The target was transmembrane and TPR repeat-containing protein 2 from Arthropoda, possibly a single domain of it: MHKQPPPLCFHQSLTLPSFSITAYGNLANILSSQGKKEEAEWAYKKALSYRSNMADVHYNLGILFQEQKRYHEALQEYKLAIQFRPRMASE

The starting binder was a nanobody of 120 residues: QVKLQQSGGGLVQPGGSLRLSCAASESIISSYDAGWYRQAPGNQRELVATISPSGVTIYADSVKGRFTISRDNAKNTVYLQMNNLEPGDTAVYYCNLERIINYRIVEQYWGQGTQVTVSS

A model of the two together, with the target as the first chain:
Amino acid sequence: MHKQPPPLCFHQSLTLPSFSITAYGNLANILSSQGKKEEAEWAYKKALSYRSNMADVHYNLGILFQEQKRYHEALQEYKLAIQFRPRMASE
Amino acid sequence: QVKLQQSGGGLVQPGGSLRLSCAASESIISSYDAGWYRQAPGNQRELVATISPSGVTIYADSVKGRFTISRDNAKNTVYLQMNNLEPGDTAVYYCNLERIINYRIVEQYWGQGTQVTVSS
């Protein structure tokens, strides 16, 4: 009956909340549009901690940095956005 | 090994209040993000609130203005104060601690879950 040993449940708990990726990304966009820049930055970074290769999140974080005249940080994020751009069939 | 022990759930009427607690077994507080998530039957687990080590807070729109996340470093405890509860707040609530370095989660802990039921 117990087919969920502690290590397995622990791994599942560690590797998922994929729902949190979407939630943090969406929340960050809303916070940014409201001018809550510090909170938005934290939410973007939170989303990236779950999945580091999201091009759109890196791009939006870059915009947030640029609006604050944090040009070096913005450039770094824009480079990552380009690097992680999804490779669709037409790309 | 850090353990998170949750308490404070239960059954309340609409408009009522509850305070959830999440006590850590070790003194880990100053460098961790803390958060509360919830999951209703048939739904995915969703963000409720988070608080950064520096005190920056983020709330889901559905709970903004009604819920307050906080931490007490001396008691190694994270709280969620829930006011003006609605039936839509009914869910199992999970606390979470994460240590994030350079966009990577290097440590993550979840509490066992606490049922909150709001029923008229």
């Amino acid at each position: 009956m117990h087919k969920q040993p502690p290590p397995l449940c622990f791994h599942q708990s560690l590797t998922l909340p994929s729902f949190s990726i979407t939630a943090y990304g969406n929340l960050a966009n809303i916070l940014s549009s409201q001018g809550k820049k510090e909170e938005a930055e934290w939410a973007y970074k939170k989303a990236l901690s779950y999945r580091s290769n999201m091009a759109d999140v890196h791009y939006n974080l870059g915009i947030l940095f640029q609006e604050q005249k944090r040009y070096h940080e913005a450039l770094q994020e824009y480079k990552l956005a380009i690097q992680f751009r999804p490779r669709m069939a037409s790309e | 090994q850090v353990k998170l022990q949750q308490s404070g759930g239960g059954l309340v009427q609409p408009g009522g209040s509850l305070r959830l607690s999440c006590a850590a077994s070790e003194s880990i507080i100053s460098s961790y993000d803390a958060g509360w998530y919830r999951q209703a039957p048939g739904n995915q687990r969703e963000l409720v609130a988070t608080i950064s080590p520096s005190g920056v807070t983020i709330y889901a729109d559905s709970v903004k203005g009604r819920f307050t996340i906080s931490r007490d470093n001396a008691k190694n405890t994270v709280y969620l104060q829930m006011n003006n509860l609605e039936p839509g707040d009914t869910a199992v609530y999970y606390c979470n601690l994460e240590r994030i370095i350079n966009y990577r989660i290097v440590e993550q802990y979840w509490g066992q879950g606490t049922q909150v039921t709001v029923s008229s």

The site was largely helical. Binder Asp33 in CDR1 and Glu98 in CDR3 formed salt bridges with target Lys46, and hydrogen-bonded to target Trp42 and Tyr50 respectively. CDR2 gathered around Trp42, the framework met target Phe19 and Tyr24, and CDR3 lay along the target helix from Lys45 to Tyr50. Residues are numbered sequentially along each chain, not by an antibody scheme. All the complexes were modeled, so the structures and binding outcomes are predictions rather than measurements.

The first step was R104D/I105N/V106I, in CDR3. The direction of predicted binding was upward, and the variant became the running best. Binder Arg104 had only grazed target Ser49, whereas Asp104 made backbone hydrogen bonds with target Leu48 and Ser49 and bonded to Ser52 in the adjoining loop. Binder Asn105 exchanged isoleucine's packing on target Ser49 and Tyr50 for a backbone bond to Ser49. Binder Ile106 took over that surface and reached target Lys46, where valine had made no lasting contact. The pose shifted, moving binder Tyr103 from target Lys45 to Ser52 and His58, and bringing binder Ile100 against Lys45. A better seated loop may explain the gain, though no single replacement can be credited.

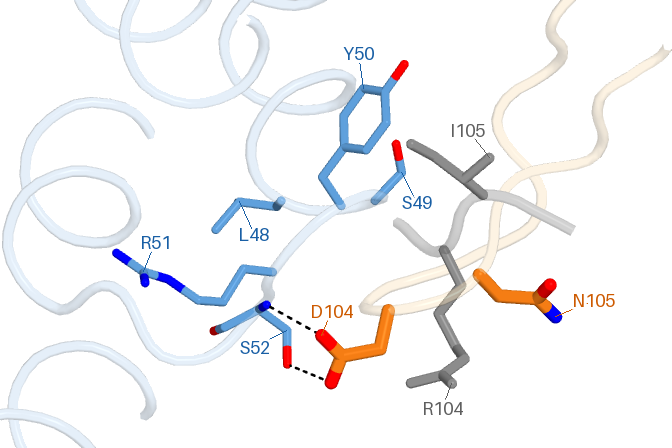
R104D and I105N beside target Leu48 through Ser52, with old side chains in gray, new ones in orange and target residues in blue. Only one of the repeated predictions is pictured each time, with dashes for its possible hydrogen bonds; the discussion ignores those that don't recur across predictions.

The next step modified the binder through D104T/I106V, and its predicted affinity fell sharply. No reliable pose emerged. Threonine put a branched, neutral side chain where aspartate had bonded to target Ser52, and the return to valine shortened the group covering target Lys46, Ser49 and Tyr50. Either could have loosened CDR3.

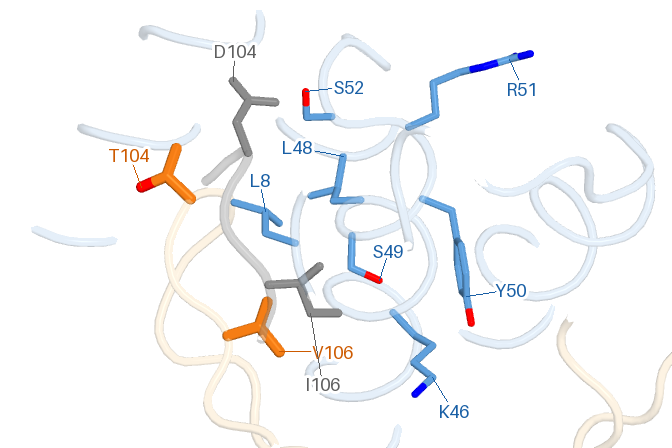
D104T and I106V, with target residues including Lys46, Ser49, Tyr50 and Ser52.

When I100L/N105Y was made on the running best, predicted recognition of the target deteriorated badly. Binder Ile100 had rested against target Lys45, Lys46 and Ser49, while the backbone of binder Asn105 bonded to Ser49. Different branching or a bulky ring may have pushed the loop off the helix, but the modeled complex was too uncertain to tell.

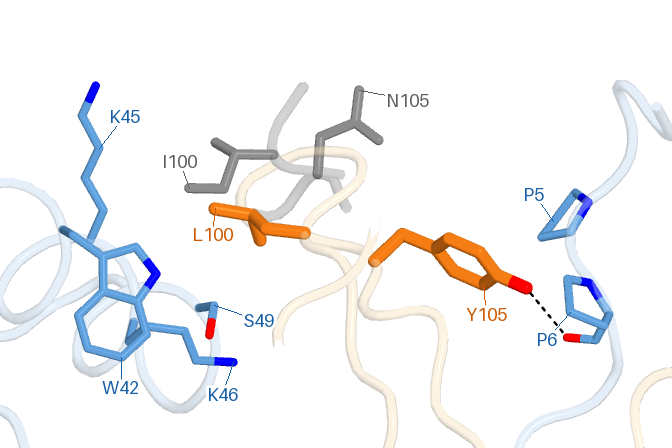
I100L and N105Y, with target residues including Trp42, Lys45, Lys46 and Ser49.

For Y59I, in CDR2, the direction of predicted binding was downward, and the replacement was dropped. Neither tyrosine nor isoleucine held a steady contact with the target. The pose nevertheless moved, and binder Asn105 lost its backbone bond to target Ser49 while binder Ile106 left target Lys46. The tyrosine may therefore have helped indirectly, by supporting the nanobody's own structure.

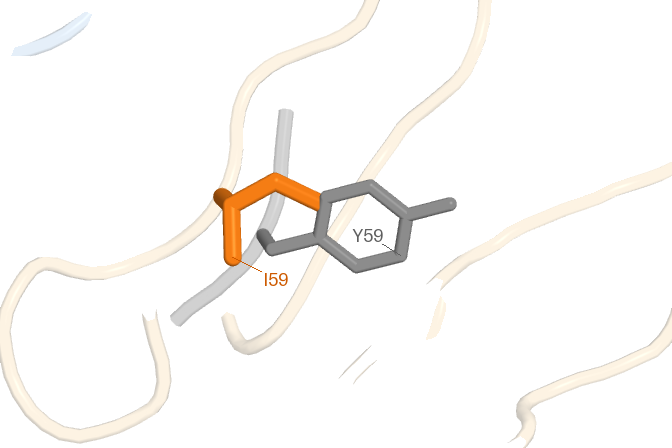
Y59I, with no target residue near enough to be drawn.

Through D33Y/D104G the binder changed in CDR1 and CDR3, and its computed affinity dropped steeply. The variant could not be placed with confidence. Tyrosine could not reproduce the salt bridge from binder Asp33 to target Lys46, and it may have crowded target Trp42. Glycine removed the side chain beside target Ser52 and probably made CDR3 more flexible.

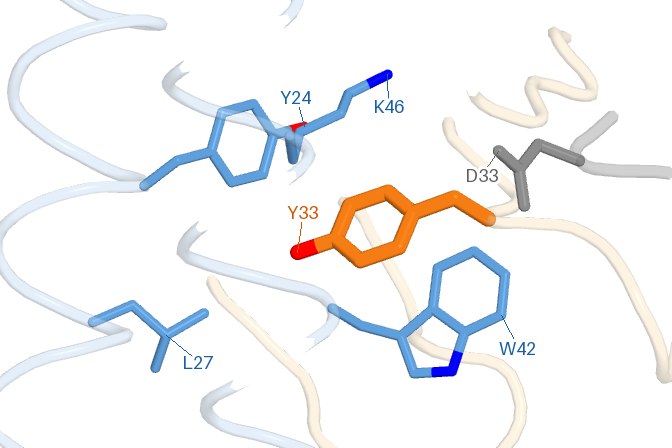
D33Y among target Tyr24, Leu27, Trp42 and Lys46.

With I58M/D104Y in place, recognition was predicted to be far poorer. In the running best, binder Ile58 lay against target Tyr24 and Leu27, a hydrophobic patch suited to a compact aliphatic group. Methionine was longer and more flexible, while tyrosine brought a large ring to the closely hydrogen-bonded spot by target Ser52. Without a dependable pose, neither could be singled out.

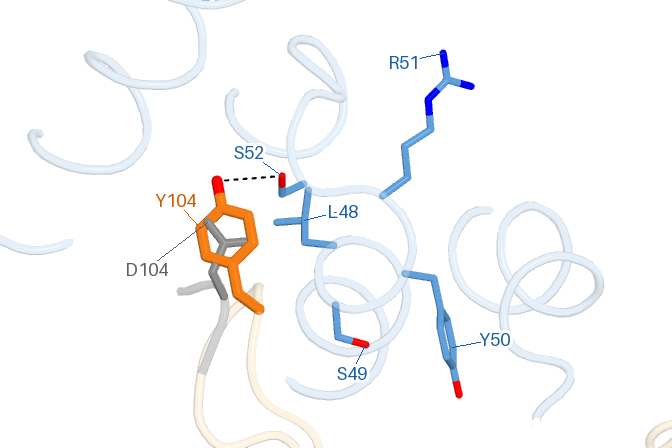
D104Y beside target Leu48 through Ser52.

The following step was D33P/I100E, and expected binding went strongly downward. No convincing complex formed in the model. Proline removed the binder carboxylate that had engaged target Trp42 and Lys46. Glutamate might seem a natural partner for target Lys45 and Lys46, but binder Ile100 had probably used the hydrocarbon parts of those lysines, and any new attraction failed to rescue the pair.

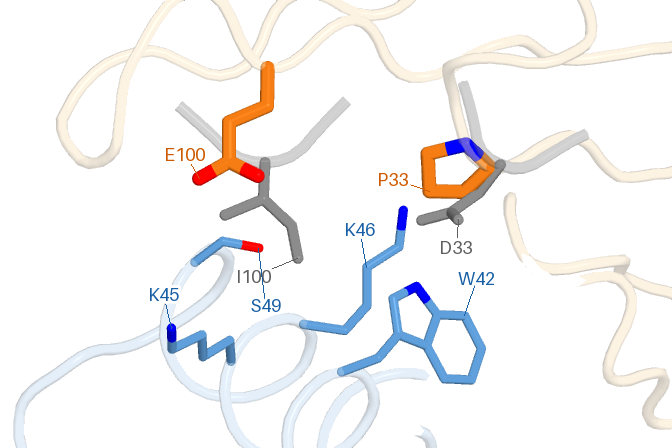
I100E and D33P laid onto the earlier design's pose, with target Trp42, Lys45, Lys46 and Ser49.

S52H alone modified CDR2, and predicted affinity fell a long way. The binder's Ser52 had sat directly against target Trp42. Histidine can stack with tryptophan, but this variant found no trustworthy pose, which suggests that there was too little room for another ring.

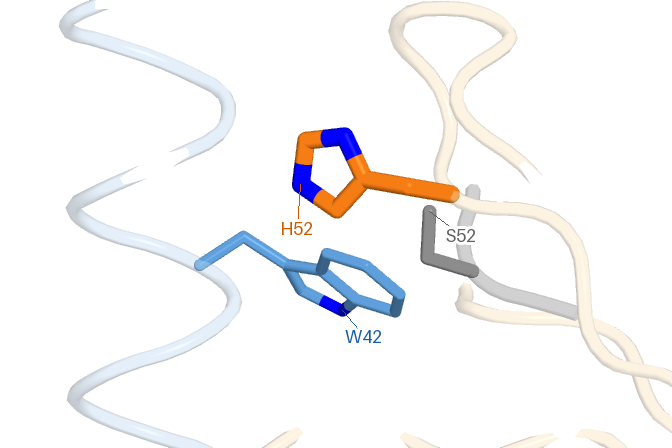
S52H on the binder, next to target Trp42.

Once D33S/D104T/N105L was made, modeled recognition deteriorated severely, and the binder's position became uncertain. Serine lacked the charge to pair with target Lys46. Threonine and leucine altered the CDR3 stretch that bonded to the backbone of target Leu48 and Ser49. Such bonds need no particular side chain in principle, but they do depend on a loop shape that side chains can influence.

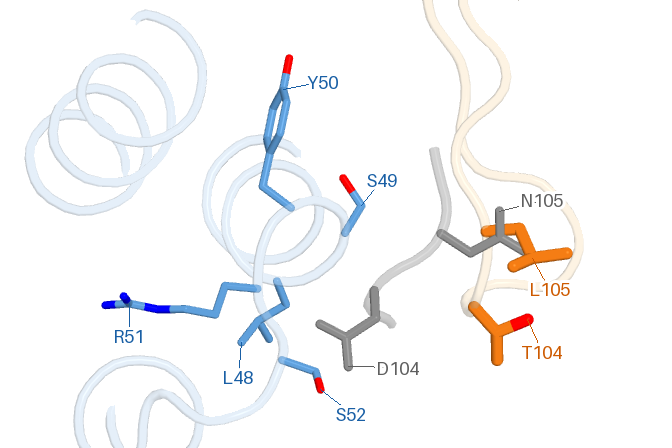
D104T and N105L superimposed on the earlier design's pose, beside target Leu48 through Ser52.

For I58L/D104G/N105G, the predicted direction was steeply downward. Leucine reshaped the side chain that had met target Tyr24 and Leu27, and consecutive glycines replaced the segment bonded to the end of the target helix. The added freedom may have made that segment costly to order, although there was no credible pose in which to check.

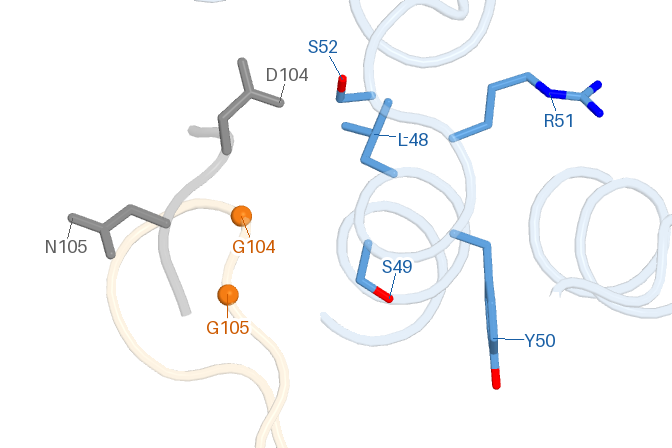
D104G and N105G alongside target Leu48 through Ser52.

The binder was next altered through I106L, and its expected affinity fell heavily. Binder Ile106 had covered target Lys46, Ser49 and Tyr50, whereas the leucine variant had no well-defined placement. Since these side chains share their size and hydrophobic character, the likely difference was shape, with isoleucine's branch near the backbone fitting the surface or steadying the loop.

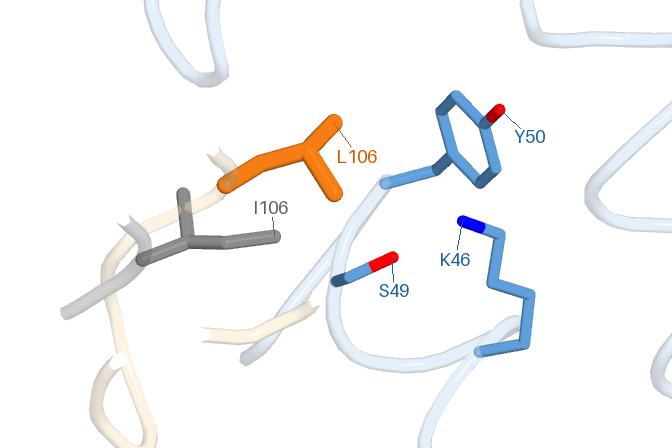
I106L with target Lys46, Ser49 and Tyr50.

When I100Y was introduced, predicted recognition worsened greatly. Isoleucine had fitted against target Lys45, Lys46 and Ser49, and no secure arrangement was found with tyrosine. The long, rigid ring was probably too much for a position so close to the helix.

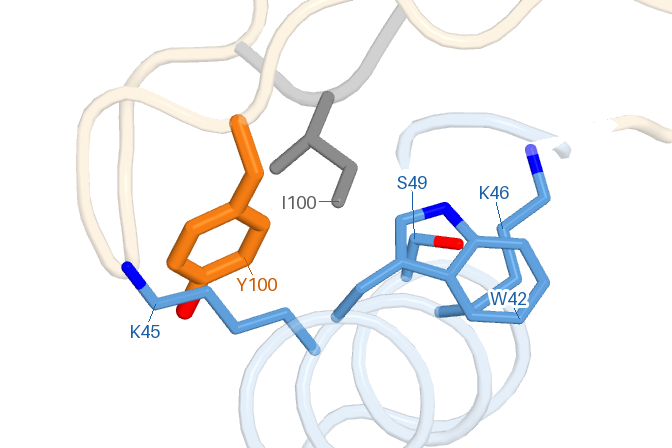
I100Y near target Trp42, Lys45, Lys46 and Ser49.

Y59N/D104T came next, and computed binding moved far downward. The model gave no usable new contacts. Binder Tyr59 had no lasting partner on the target, while binder Asp104 had bonded to target Leu48, Ser49 and Ser52. Replacing Tyr59 had already hurt on its own, so this loss could not be assigned to threonine alone.

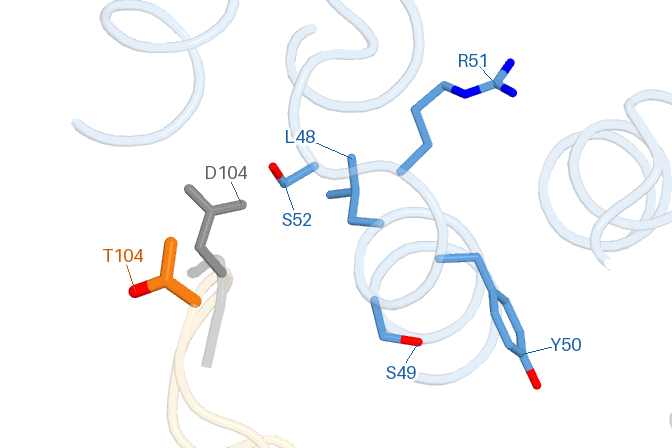
D104T beside target Leu48 through Ser52.

A34P modified CDR1, and predicted affinity rose, making this variant the running best. Neither alanine nor proline kept contact with the target, but the pose shifted. Framework Tyr37 and Arg45 of the binder gained packing against target Phe19, and binder Pro53 met target Trp42. Meanwhile binder Val56 left Trp42 and binder Ile58 left target Tyr24. Proline restricts the backbone, and next to binder Asp33 it may have favored a slightly different seating of the binding face.

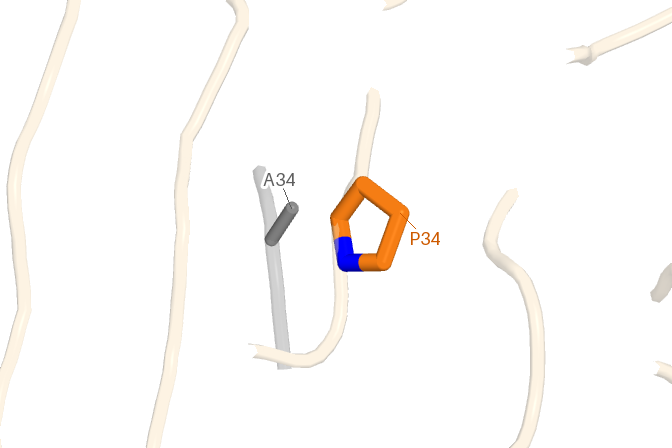
A34P, with no target residue within drawing range.

With Y103F/I106T made on this new running best, recognition was predicted to deteriorate drastically. Binder Tyr103 had nestled among target Leu48, Ser52, His58 and Leu80 and hydrogen-bonded to target Glu77. Phenylalanine kept the ring without its hydroxyl, and threonine put a smaller, polar group where isoleucine had covered target Tyr50. Either could have mattered, and the pose was left unresolved.

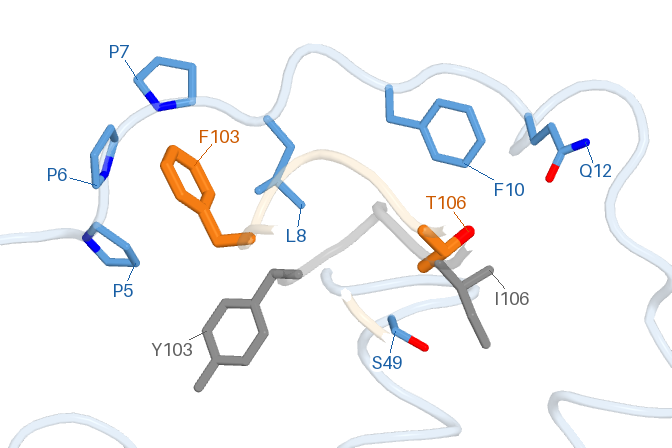
Y103F and I106T laid onto the earlier design's pose, with target Pro5 through Leu8, Phe10, Gln12 and Ser49.

For E98N/D104A, predicted binding pointed sharply downward. Binder Asn98 still hydrogen-bonded to target Lys46, but glutamate's salt bridge and its bond to target Tyr50 were gone. Binder Ala104 only brushed target Leu48, Ser49 and Ser52, without even aspartate's backbone bonds. In the shifted pose, binder Tyr37 and Arg45 came off target Phe19, and binder Tyr103 left target Leu48 while gaining a hydrogen bond to target His58. The thinner polar network plausibly explained the loss.

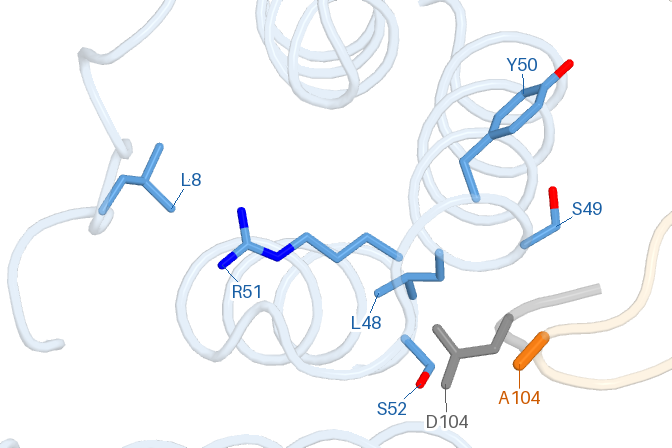
D104A with target Leu8 and Leu48 through Ser52.

Through S52A/T57D the binder changed in CDR2, and its predicted affinity rose, so both replacements were kept. Binder Ala52 lay against target Trp42 as serine had, and neither threonine nor aspartate at binder position 57 engaged the target steadily. A small nonpolar group may have suited the indole ring better than serine's hydroxyl or histidine's bulk. The contacts themselves did not explain the gain or show which replacement supplied it.

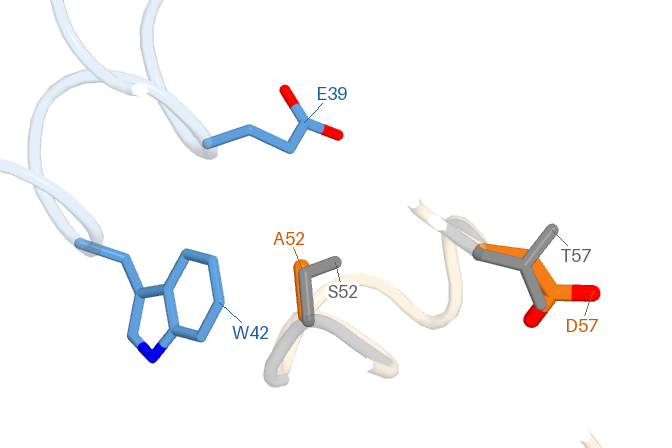
S52A and T57D with target Glu39 and Trp42.

The best design overall carried A34P/S52A/T57D/R104D/I105N/V106I and was predicted to bind far better than the start, with a confidently modeled interface.

Its sequence was: QVKLQQSGGGLVQPGGSLRLSCAASESIISSYDPGWYRQAPGNQRELVATIAPSGVDIYADSVKGRFTISRDNAKNTVYLQMNNLEPGDTAVYYCNLERIINYDNIEQYWGQGTQVTVSS

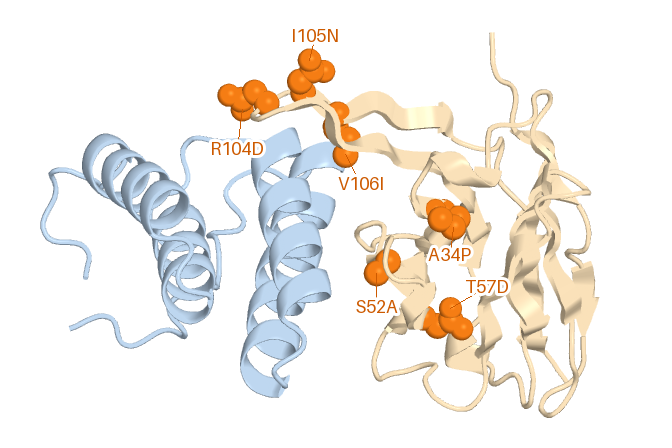
The whole final complex, with the target in pale blue, the binder in pale orange and side chains that differ from the start as orange spheres.

The predictions favored a binder with acidic side chains at 33 and 98, pairing with target Lys46 and hydrogen-bonding to target Trp42 and Tyr50. In CDR3 they favored Asp104 and Asn105 bonded to the end of the target helix, isoleucines at 100 and 106 lying along it, and Tyr103 reaching target Glu77. The evidence for the isoleucines was the most direct, since each was replaced alone, while the other positions changed only in combination.

Around target Trp42, the preferred binder had a small residue at 52, with Pro53 and Ile58 sharing the ring and Ser54 and Val56 meeting nearby target Glu39. Framework Tyr37, Arg45 and Leu47 covered the target's aromatic Phe19 and Tyr24. Away from the contacts, the models favored binder Pro34 and Tyr59 and accepted Asp57 alongside Ala52. They argued against rings at binder positions 52 and 100, against combinations that removed the acids at 33, 98 or 104, and against even so modest a replacement as leucine at 106.